Nanobody recognition of a HicA family toxin

The target is a type II toxin-antitoxin system HicA family toxin from Actinomycetes.

Target sequence: MDAMTAPAILADQLAERGLHVTNRGDHTVTVINPLRPHVGETVTDQGGRYITDYGYAIGVHGDEQATADRVAYLLGLPRPRLPRQPTHPEVAA

Starting nanobody, numbered sequentially along the chain: QVQLVQSGGGLVQAGGSLRLSCAASVRISDNYLMGWYRQAPGKQRELVADIDPDGTTGYADSGKGRFTISRDNAKNTVYLQMNRLKPEDTAVYYCHAVKRLNVGNDAWGQGTQVTVSS

Backbone model:
């Protein structure tokens, strides 16, 4: 009933692209491409940012579509040439 | 192993412009996501902009509308044009490359200081 959390929003965006996603409910999202199962990424939601296992912020809250496109591209999916829609912090209805 | 050599930083007054350059040792048209990250004191290195081999770009909100990433495949070089610079843009800027499907083998440039004075 409440607005989705930032890591849940990112997980949903990644899953829409056909990736296998584990949202641990503790700010961490693990994602793999099922067609390339040896390739994966783990992203931790920290301080309004999505931090890779390699210590840099690949995205921020409110930019989950672009963040998911970037992650999916690295995991072997194509990157769309047109932005989907601007993403803003979720507002509870 | 990818080597990235940067140029173009420096000191500039607020409202000014700088262009950063990054020359790569590998063909950047080959499955590399190229980009620019920045690190201010006490903060994590964070995305500013990236560009893929097809020319599709992405921008962080902090520089959107002011910063433009581009590539010149003939020169094997990626650029960041930064306009209307603000003191908040002061940071060390790093060129970044990662090959698709090879996450974790990221390459970084040496870093260049950008300082924006008020």
């Amino acid at each position: 009933m409440d607005a989705m959390t930032a890591p849940a929003i990112l997980a949903d965006q990644l899953a829409e692209r056909g990736l296998h996603v584990t949202n641990r409910g503790d700010h961490t999202v693990t994602v793999i491409n099922p067609l390339r199962p040896h390739v994966g990424e783990t992203v931790t939601d920290q301080g309004g940012r999505y931090i890779t296992d390699y210590g840099y912020a690949i995205g921020v809250h409110g930019d989950e579509q672009a963040t998911a496109d970037r992650v999916a591209y690295l995991l072997g999916l194509p990157r769309p040439r047109l932005p989907r829609q601007p993403t803003h912090p979720e507002v509870a209805a | 192993q990818v080597q990235l050599v940067q140029s173009g930083g420096g000191l500039v007054q607020a409202g000014g412009s700088l262009r950063l350059s990054c020359a790569a040792s590998v063909r950047i048209s080959d499955n590399y996501l190229m980009g620019w990250y920045r690190q201010a004191p006490g903060k994590q290195r964070e995305l500013v902009a990236d560009i893929d081999p097809d020319g599709t770009t992405g921008y962080a909100d902090s520089g959107k509308g002011r910063f433009t990433i581009s590539r010149d495949n003939a020169k094997n070089t990626v650029y960041l044009q930064m306009n209307r610079l603000k003191p908040e843009d002061t940071a060390v800027y790093y060129c970044h490359a990662v090959k698709r499907l090879n996450v974790g083998n990221d390459a970084w440039g040496q870093g260049t200081q950008v300082t924006v004075s008020s």

All structures and outcomes described here come from computation, and none has been measured.

The first design, D50->E in the nanobody's CDR2, is a poorer predicted binder. Like aspartate, glutamate forms salt bridges with target R70 and R79, but the pose shifts: binder L33 leaves target Y73, and two framework contacts are lost. The extra methylene probably lets the acid keep its partners only by displacing the nanobody. The starting sequence remains the parent.

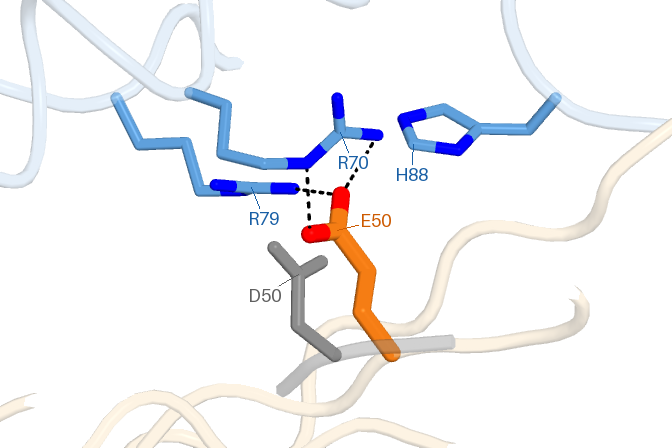
D50->E near target R70, R79 and H88, with the old side chain gray, the new one orange and target residues blue. Here and below, any dashes link polar atoms that lie close in one sampled model; some don't hold up in repeat predictions, and the text doesn't count them.

T56->E, also in CDR2, leaves predicted binding about the same. The threonine rests against target R79, whereas the glutamate lies against R81. One contact with an arginine appears simply to substitute for another, and the replacement is not kept.

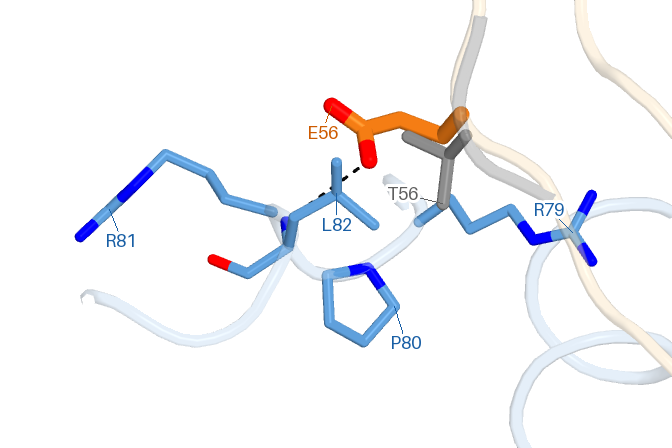
T56->E with target R79, P80, R81 and L82.

D54->K + G58->A is predicted to weaken binding greatly, and no reliable complex is obtained. In the parent, these CDR2 residues only graze the target, D54 at R81 and G58 at R70 and R79. Lysine may be repelled by these arginines, or alanine may crowd the space glycine leaves, but the two effects cannot be separated.

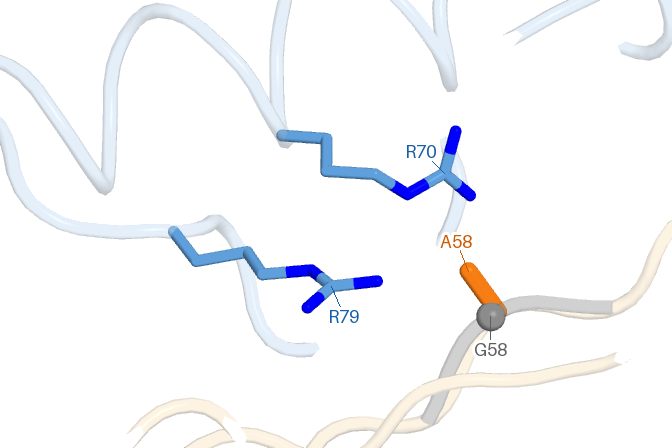
G58->A laid onto the parent's pose, with target R70 and R79.

With D50->F + Y59->R in CDR2, the nanobody is a far poorer predicted binder and has no dependable pose. Phenylalanine cannot make the aspartate's salt bridges to target R70 and R79, while the replaced tyrosine had only brushed target D63. Losing the acid is the likelier cause, though it is not tested alone.

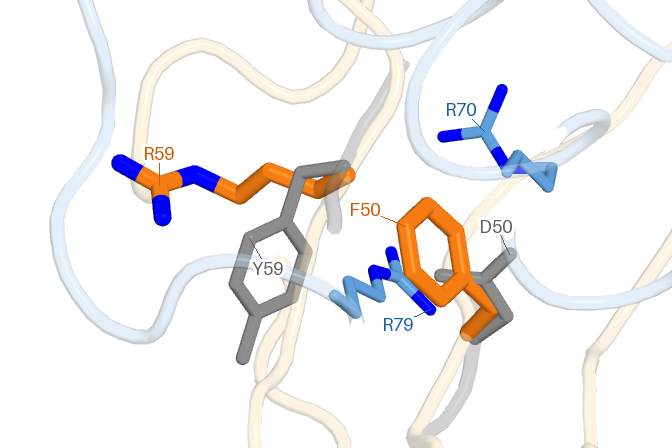
D50->F + Y59->R laid onto the parent's pose, with target R70 and R79.

L33->I + D50->F is likewise predicted to weaken binding severely, leaving the pose uncertain. Binder L33, in CDR1, lies against Y73 and L74 of the target helix, where isoleucine's earlier branching could alter the fit. The recurrence of F50 adds to the suspicion that this position needs its charge.

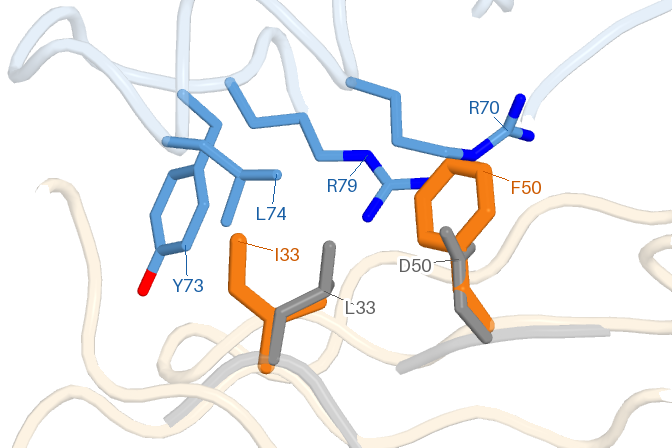
L33->I + D50->F laid onto the parent's pose, with target R70, Y73, L74 and R79.

L33->Y + L101->P gives a much poorer predicted binder that cannot be placed reliably. In the parent, CDR3 residue L101 nestles among target R36, V39, L75 and G76, and its backbone hydrogen-bonds to that of L74. Proline lacks both leucine's reach and an amide hydrogen, and tyrosine may be too bulky for L33's place on the helix. Either could be responsible.

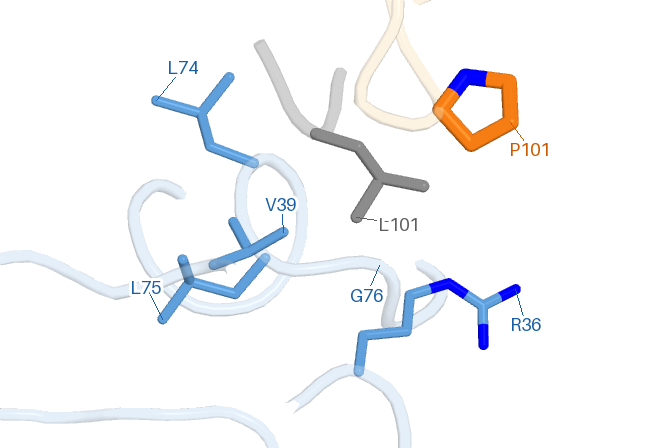
L101->P laid onto the parent's pose, with target R36, V39, L74, L75 and G76.

A large predicted weakening follows L33->F + R100->Y, with no credible pose. Binder R100, in CDR3, packs where the target helix ends and hydrogen-bonds to the backbone of Y73, G76 and L77. The design removes that network and also enlarges L33 beside target Y73 and L74, so the cause is ambiguous.

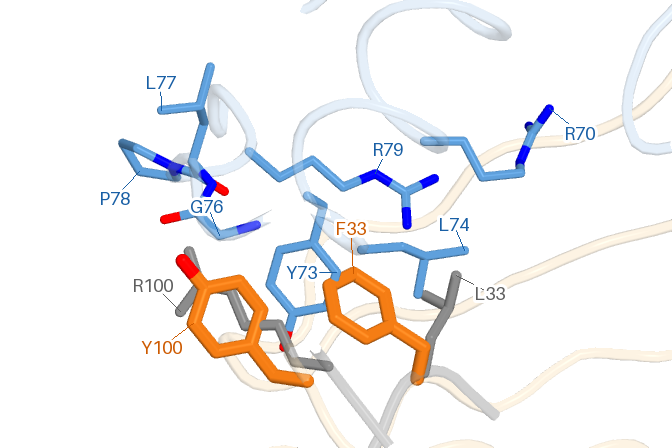
L33->F + R100->Y laid onto the parent's pose, with target R70, Y73, L74, G76, L77, P78 and R79.

R100->F alone is predicted to weaken binding drastically, and the complex is again undefined. A phenyl ring offers packing surface but no hydrogen-bond donors. Arginine's guanidinium group can donate to several backbone carbonyls at once, which probably explains its fit at the end of the target helix.

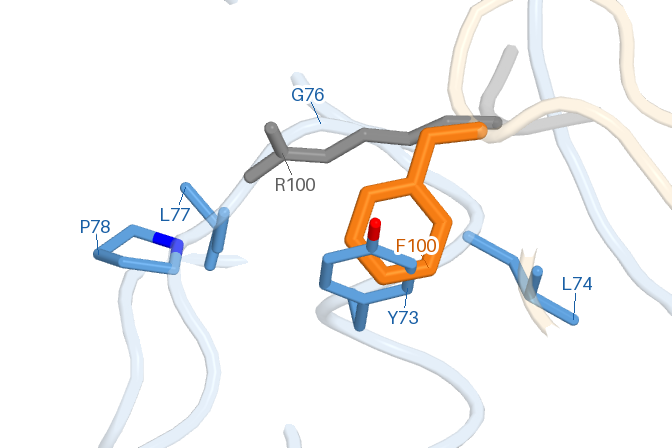
R100->F laid onto the parent's pose, with target Y73, L74, G76, L77 and P78.

The design with only R100->Y is also a far poorer predicted binder without a settled pose. One hydroxyl on a rigid ring seems unable to replace arginine's several bonds. This replacement is therefore enough to account for the result of L33->F + R100->Y.

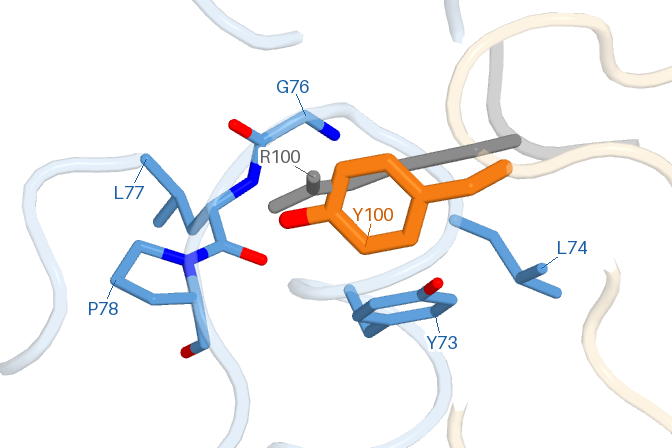
R100->Y laid onto the parent's pose, with target Y73, L74, G76, L77 and P78.

N31->Y + G104->Y is predicted to weaken binding sharply and yields no trustworthy complex. Binder N31 in CDR1 has only marginal contact with target Y73, as does G104 in CDR3 with target Y54. One of the large rings may not fit, but such light original contacts do not explain the loss.

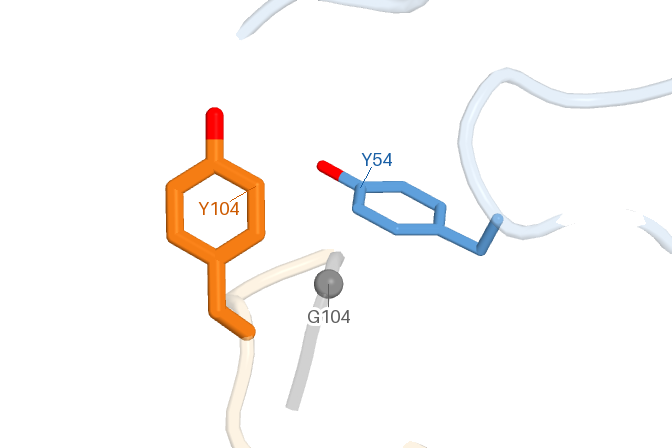
G104->Y laid onto the parent's pose, with target Y54.

G104->H is predicted to strengthen binding greatly. Glycine has no side chain to offer the loop residue Y54 of the target, whereas histidine packs against it. Other contacts rearrange: binder V98 gains target Y56, Y37 hydrogen-bonds to the backbone of target A57, and Q44 to target R49. Binder Q44, R45 and E46 give up their respective contacts with target I51, A57 and R49. The compact ring plausibly seats CDR3 better against the two tyrosines. This design becomes the parent sequence.

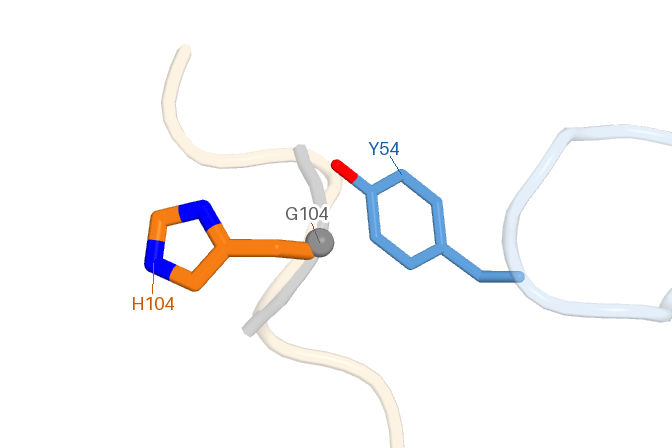
G104->H with target Y54.

G58->S makes a predicted binder about equal to the new parent. The serine hydrogen-bonds to target R70, where glycine had only skimmed R79. A bond that must compete with water may bring little net gain, and the parent is unchanged.

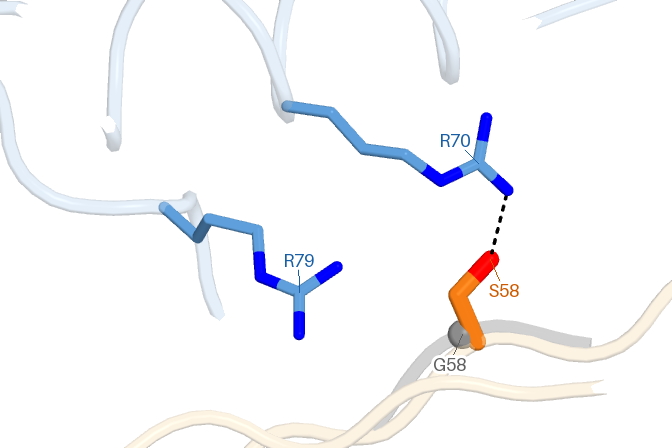
G58->S with target R70 and R79.

With R100->S, predicted binding weakens greatly and the pose becomes unreliable. Serine is polar but presumably too short to reach the target backbone at Y73 and L77 or to reproduce arginine's packing. Since small and aromatic residues both fare badly, the site seems to require length together with multiple donors.

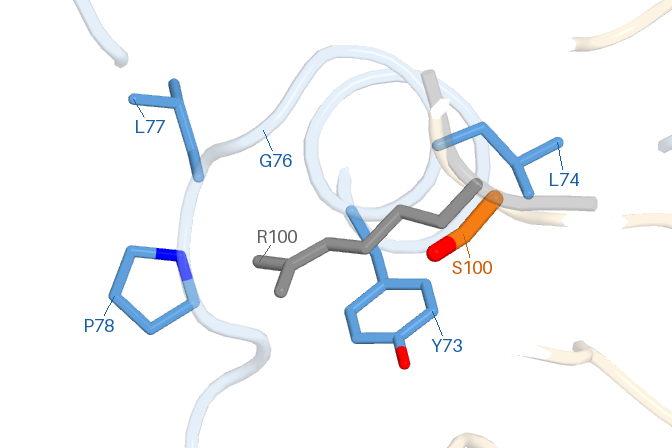
R100->S laid onto the parent's pose, with target Y73, L74, G76, L77 and P78.

G55->L + Y59->R gives a better predicted binder. In CDR2, leucine packs against target R79, where glycine had only a glancing contact with R81, and binder D54 now lies on target Y73. There are apparent costs: the new arginine sits near the like charges of target R70 and R79, binder D61 approaches target D63, and binder D50 and T56 lose their respective salt bridge and packing with R79. Added packing may outweigh these, although neither replacement can be credited alone. Both are carried into the parent sequence.

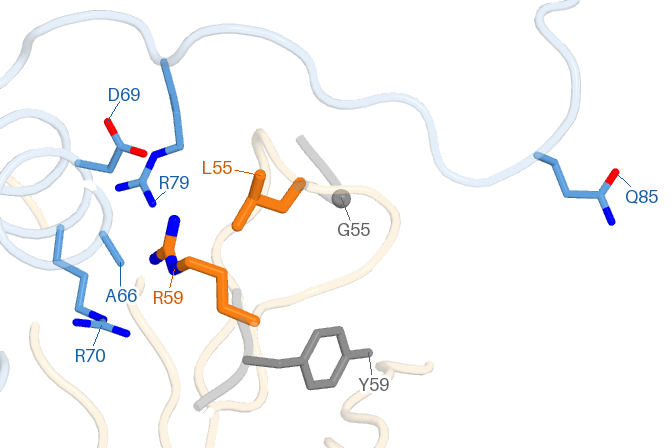
G55->L + Y59->R with target A66, D69, R70, R79 and Q85.

Y32->R + D54->E is a much poorer predicted binder. In the parent, Y32 in CDR1 lightly touches target Y73 and D54 packs against it, but neither new residue holds a steady contact. Framework L47 also loses target R70. These losses suggest a looser fit along the helix, from either replacement or both.

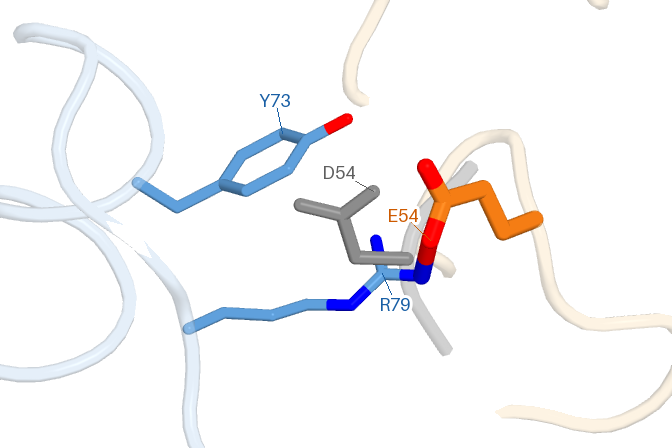
D54->E with target Y73 and R79.

T57->E + R59->Y is predicted to weaken binding. Binder position 57 makes no lasting contact before or after, and the restored tyrosine just reaches target R70. With that positive charge gone, binder D50, D52 and T56 gain contacts with target R79, but L33 and D54 lose packing on target Y73, and D50 on R70. The exchange suggests that packing on the helix is worth more than extra contact with the loop. The parent keeps T57 and R59.

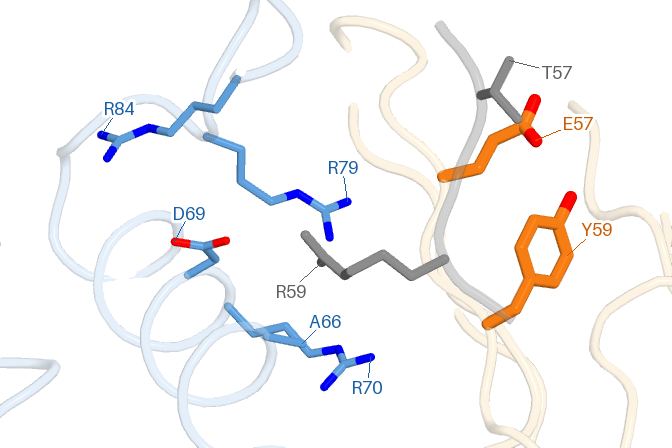
T57->E + R59->Y with target A66, D69, R70, R79 and R84.

For H104->Q + D106->E in CDR3, the prediction is far weaker binding. Glutamine still lies against target Y54, but the longer acid moves there too, abandoning target Y56. Binder D50 and R59 gain polar contacts with target R79 and P80, while packing on target A57, R70 and Y73 is reduced. Merely touching Y54 is evidently insufficient, though the loss of the ring cannot be separated from the lengthening of the acid.

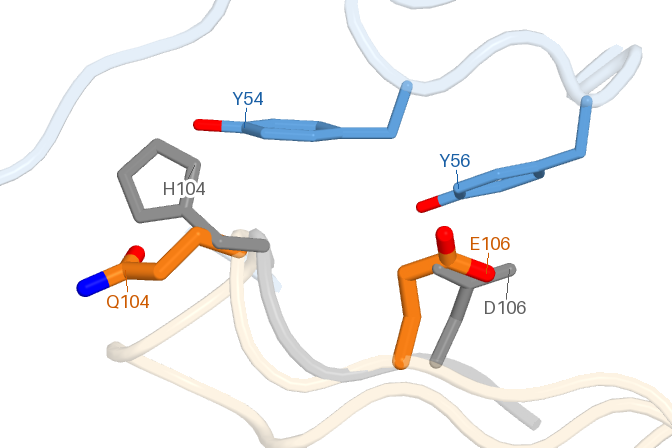
H104->Q + D106->E with target Y54 and Y56.

Y32->R + D50->Y produces a far poorer predicted binder with no well-defined complex. Tyrosine removes the aspartate's salt bridge to target R70, and arginine replaces a ring at the edge of target Y73. The result matches the other designs with an aromatic residue at binder position 50, but Y32->R has also appeared in a much poorer predicted binder.

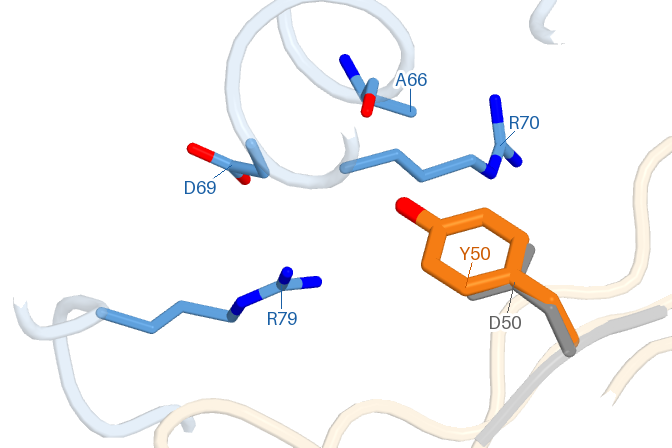
D50->Y laid onto the parent's pose, with target A66, D69, R70 and R79.

Y32->K + D52->L is predicted to weaken binding substantially. Lysine keeps a faint contact with target Y73, and leucine in CDR2 still packs there but cannot form the aspartate's salt bridge to target R79. Binder D54 takes up that bridge and leaves Y73, while R59 gains target A66. The lost acid and the added positive charge are both possible causes, and the parent stands.

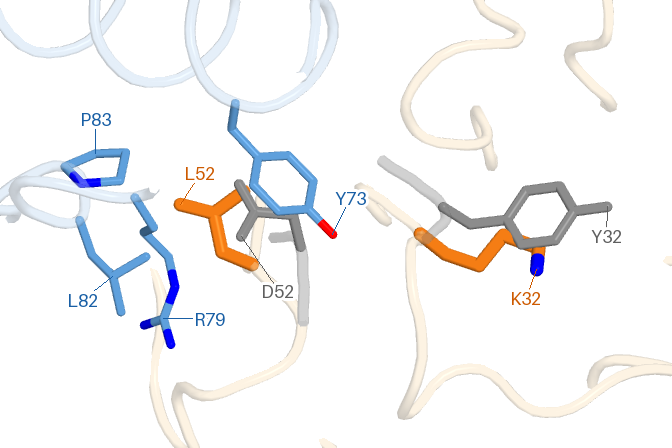
Y32->K + D52->L with target Y73, R79, L82 and P83.

The best design overall carries G55->L + Y59->R + G104->H. It is a far better predicted binder than the starting nanobody, with a confidently modelled interface.

Final sequence: QVQLVQSGGGLVQAGGSLRLSCAASVRISDNYLMGWYRQAPGKQRELVADIDPDLTTGRADSGKGRFTISRDNAKNTVYLQMNRLKPEDTAVYYCHAVKRLNVHNDAWGQGTQVTVSS

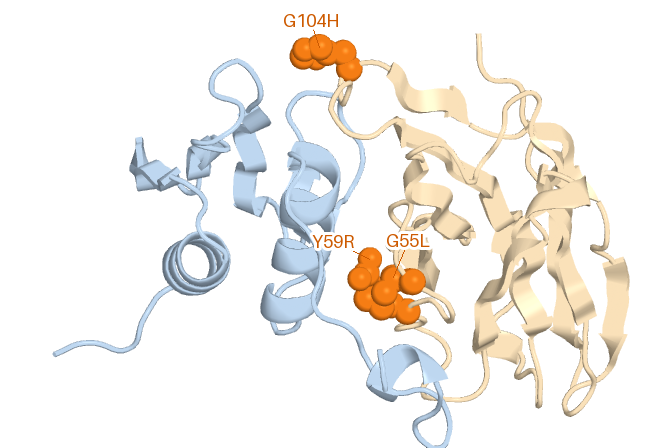
The final complex, with the target pale blue, the binder pale orange and side chains that differ from the start shown as orange spheres.

The predictions favor a binder that grips the end of the target helix around Y73 and L74. Arginine at binder position 100 is the clearest requirement, bonding to the target backbone where phenylalanine, tyrosine and serine all fare badly. Aliphatic side chains at binder positions 33, 98, 101 and 103 supply the surrounding packing, although their individual contributions are not isolated. At target Y54 and Y56, the predictions favor histidine at binder position 104, supported by V98, D106 and W108.

Opposite target R70 and R79, the favored arrangement is short acids at binder positions 50 and 52, with L55 against R79, a leucine tested only alongside R59. Binder positions 56 and 58 tolerate glutamate and serine, respectively, without gain. The predictions argue against lengthening D50 or making it aromatic, and against trading packing on target R70 and Y73 for peripheral polar contacts. With less certainty, because the replacements come in pairs, they also disfavor positive charge at binder position 32, longer acids at 54 and 106, and proline at 101.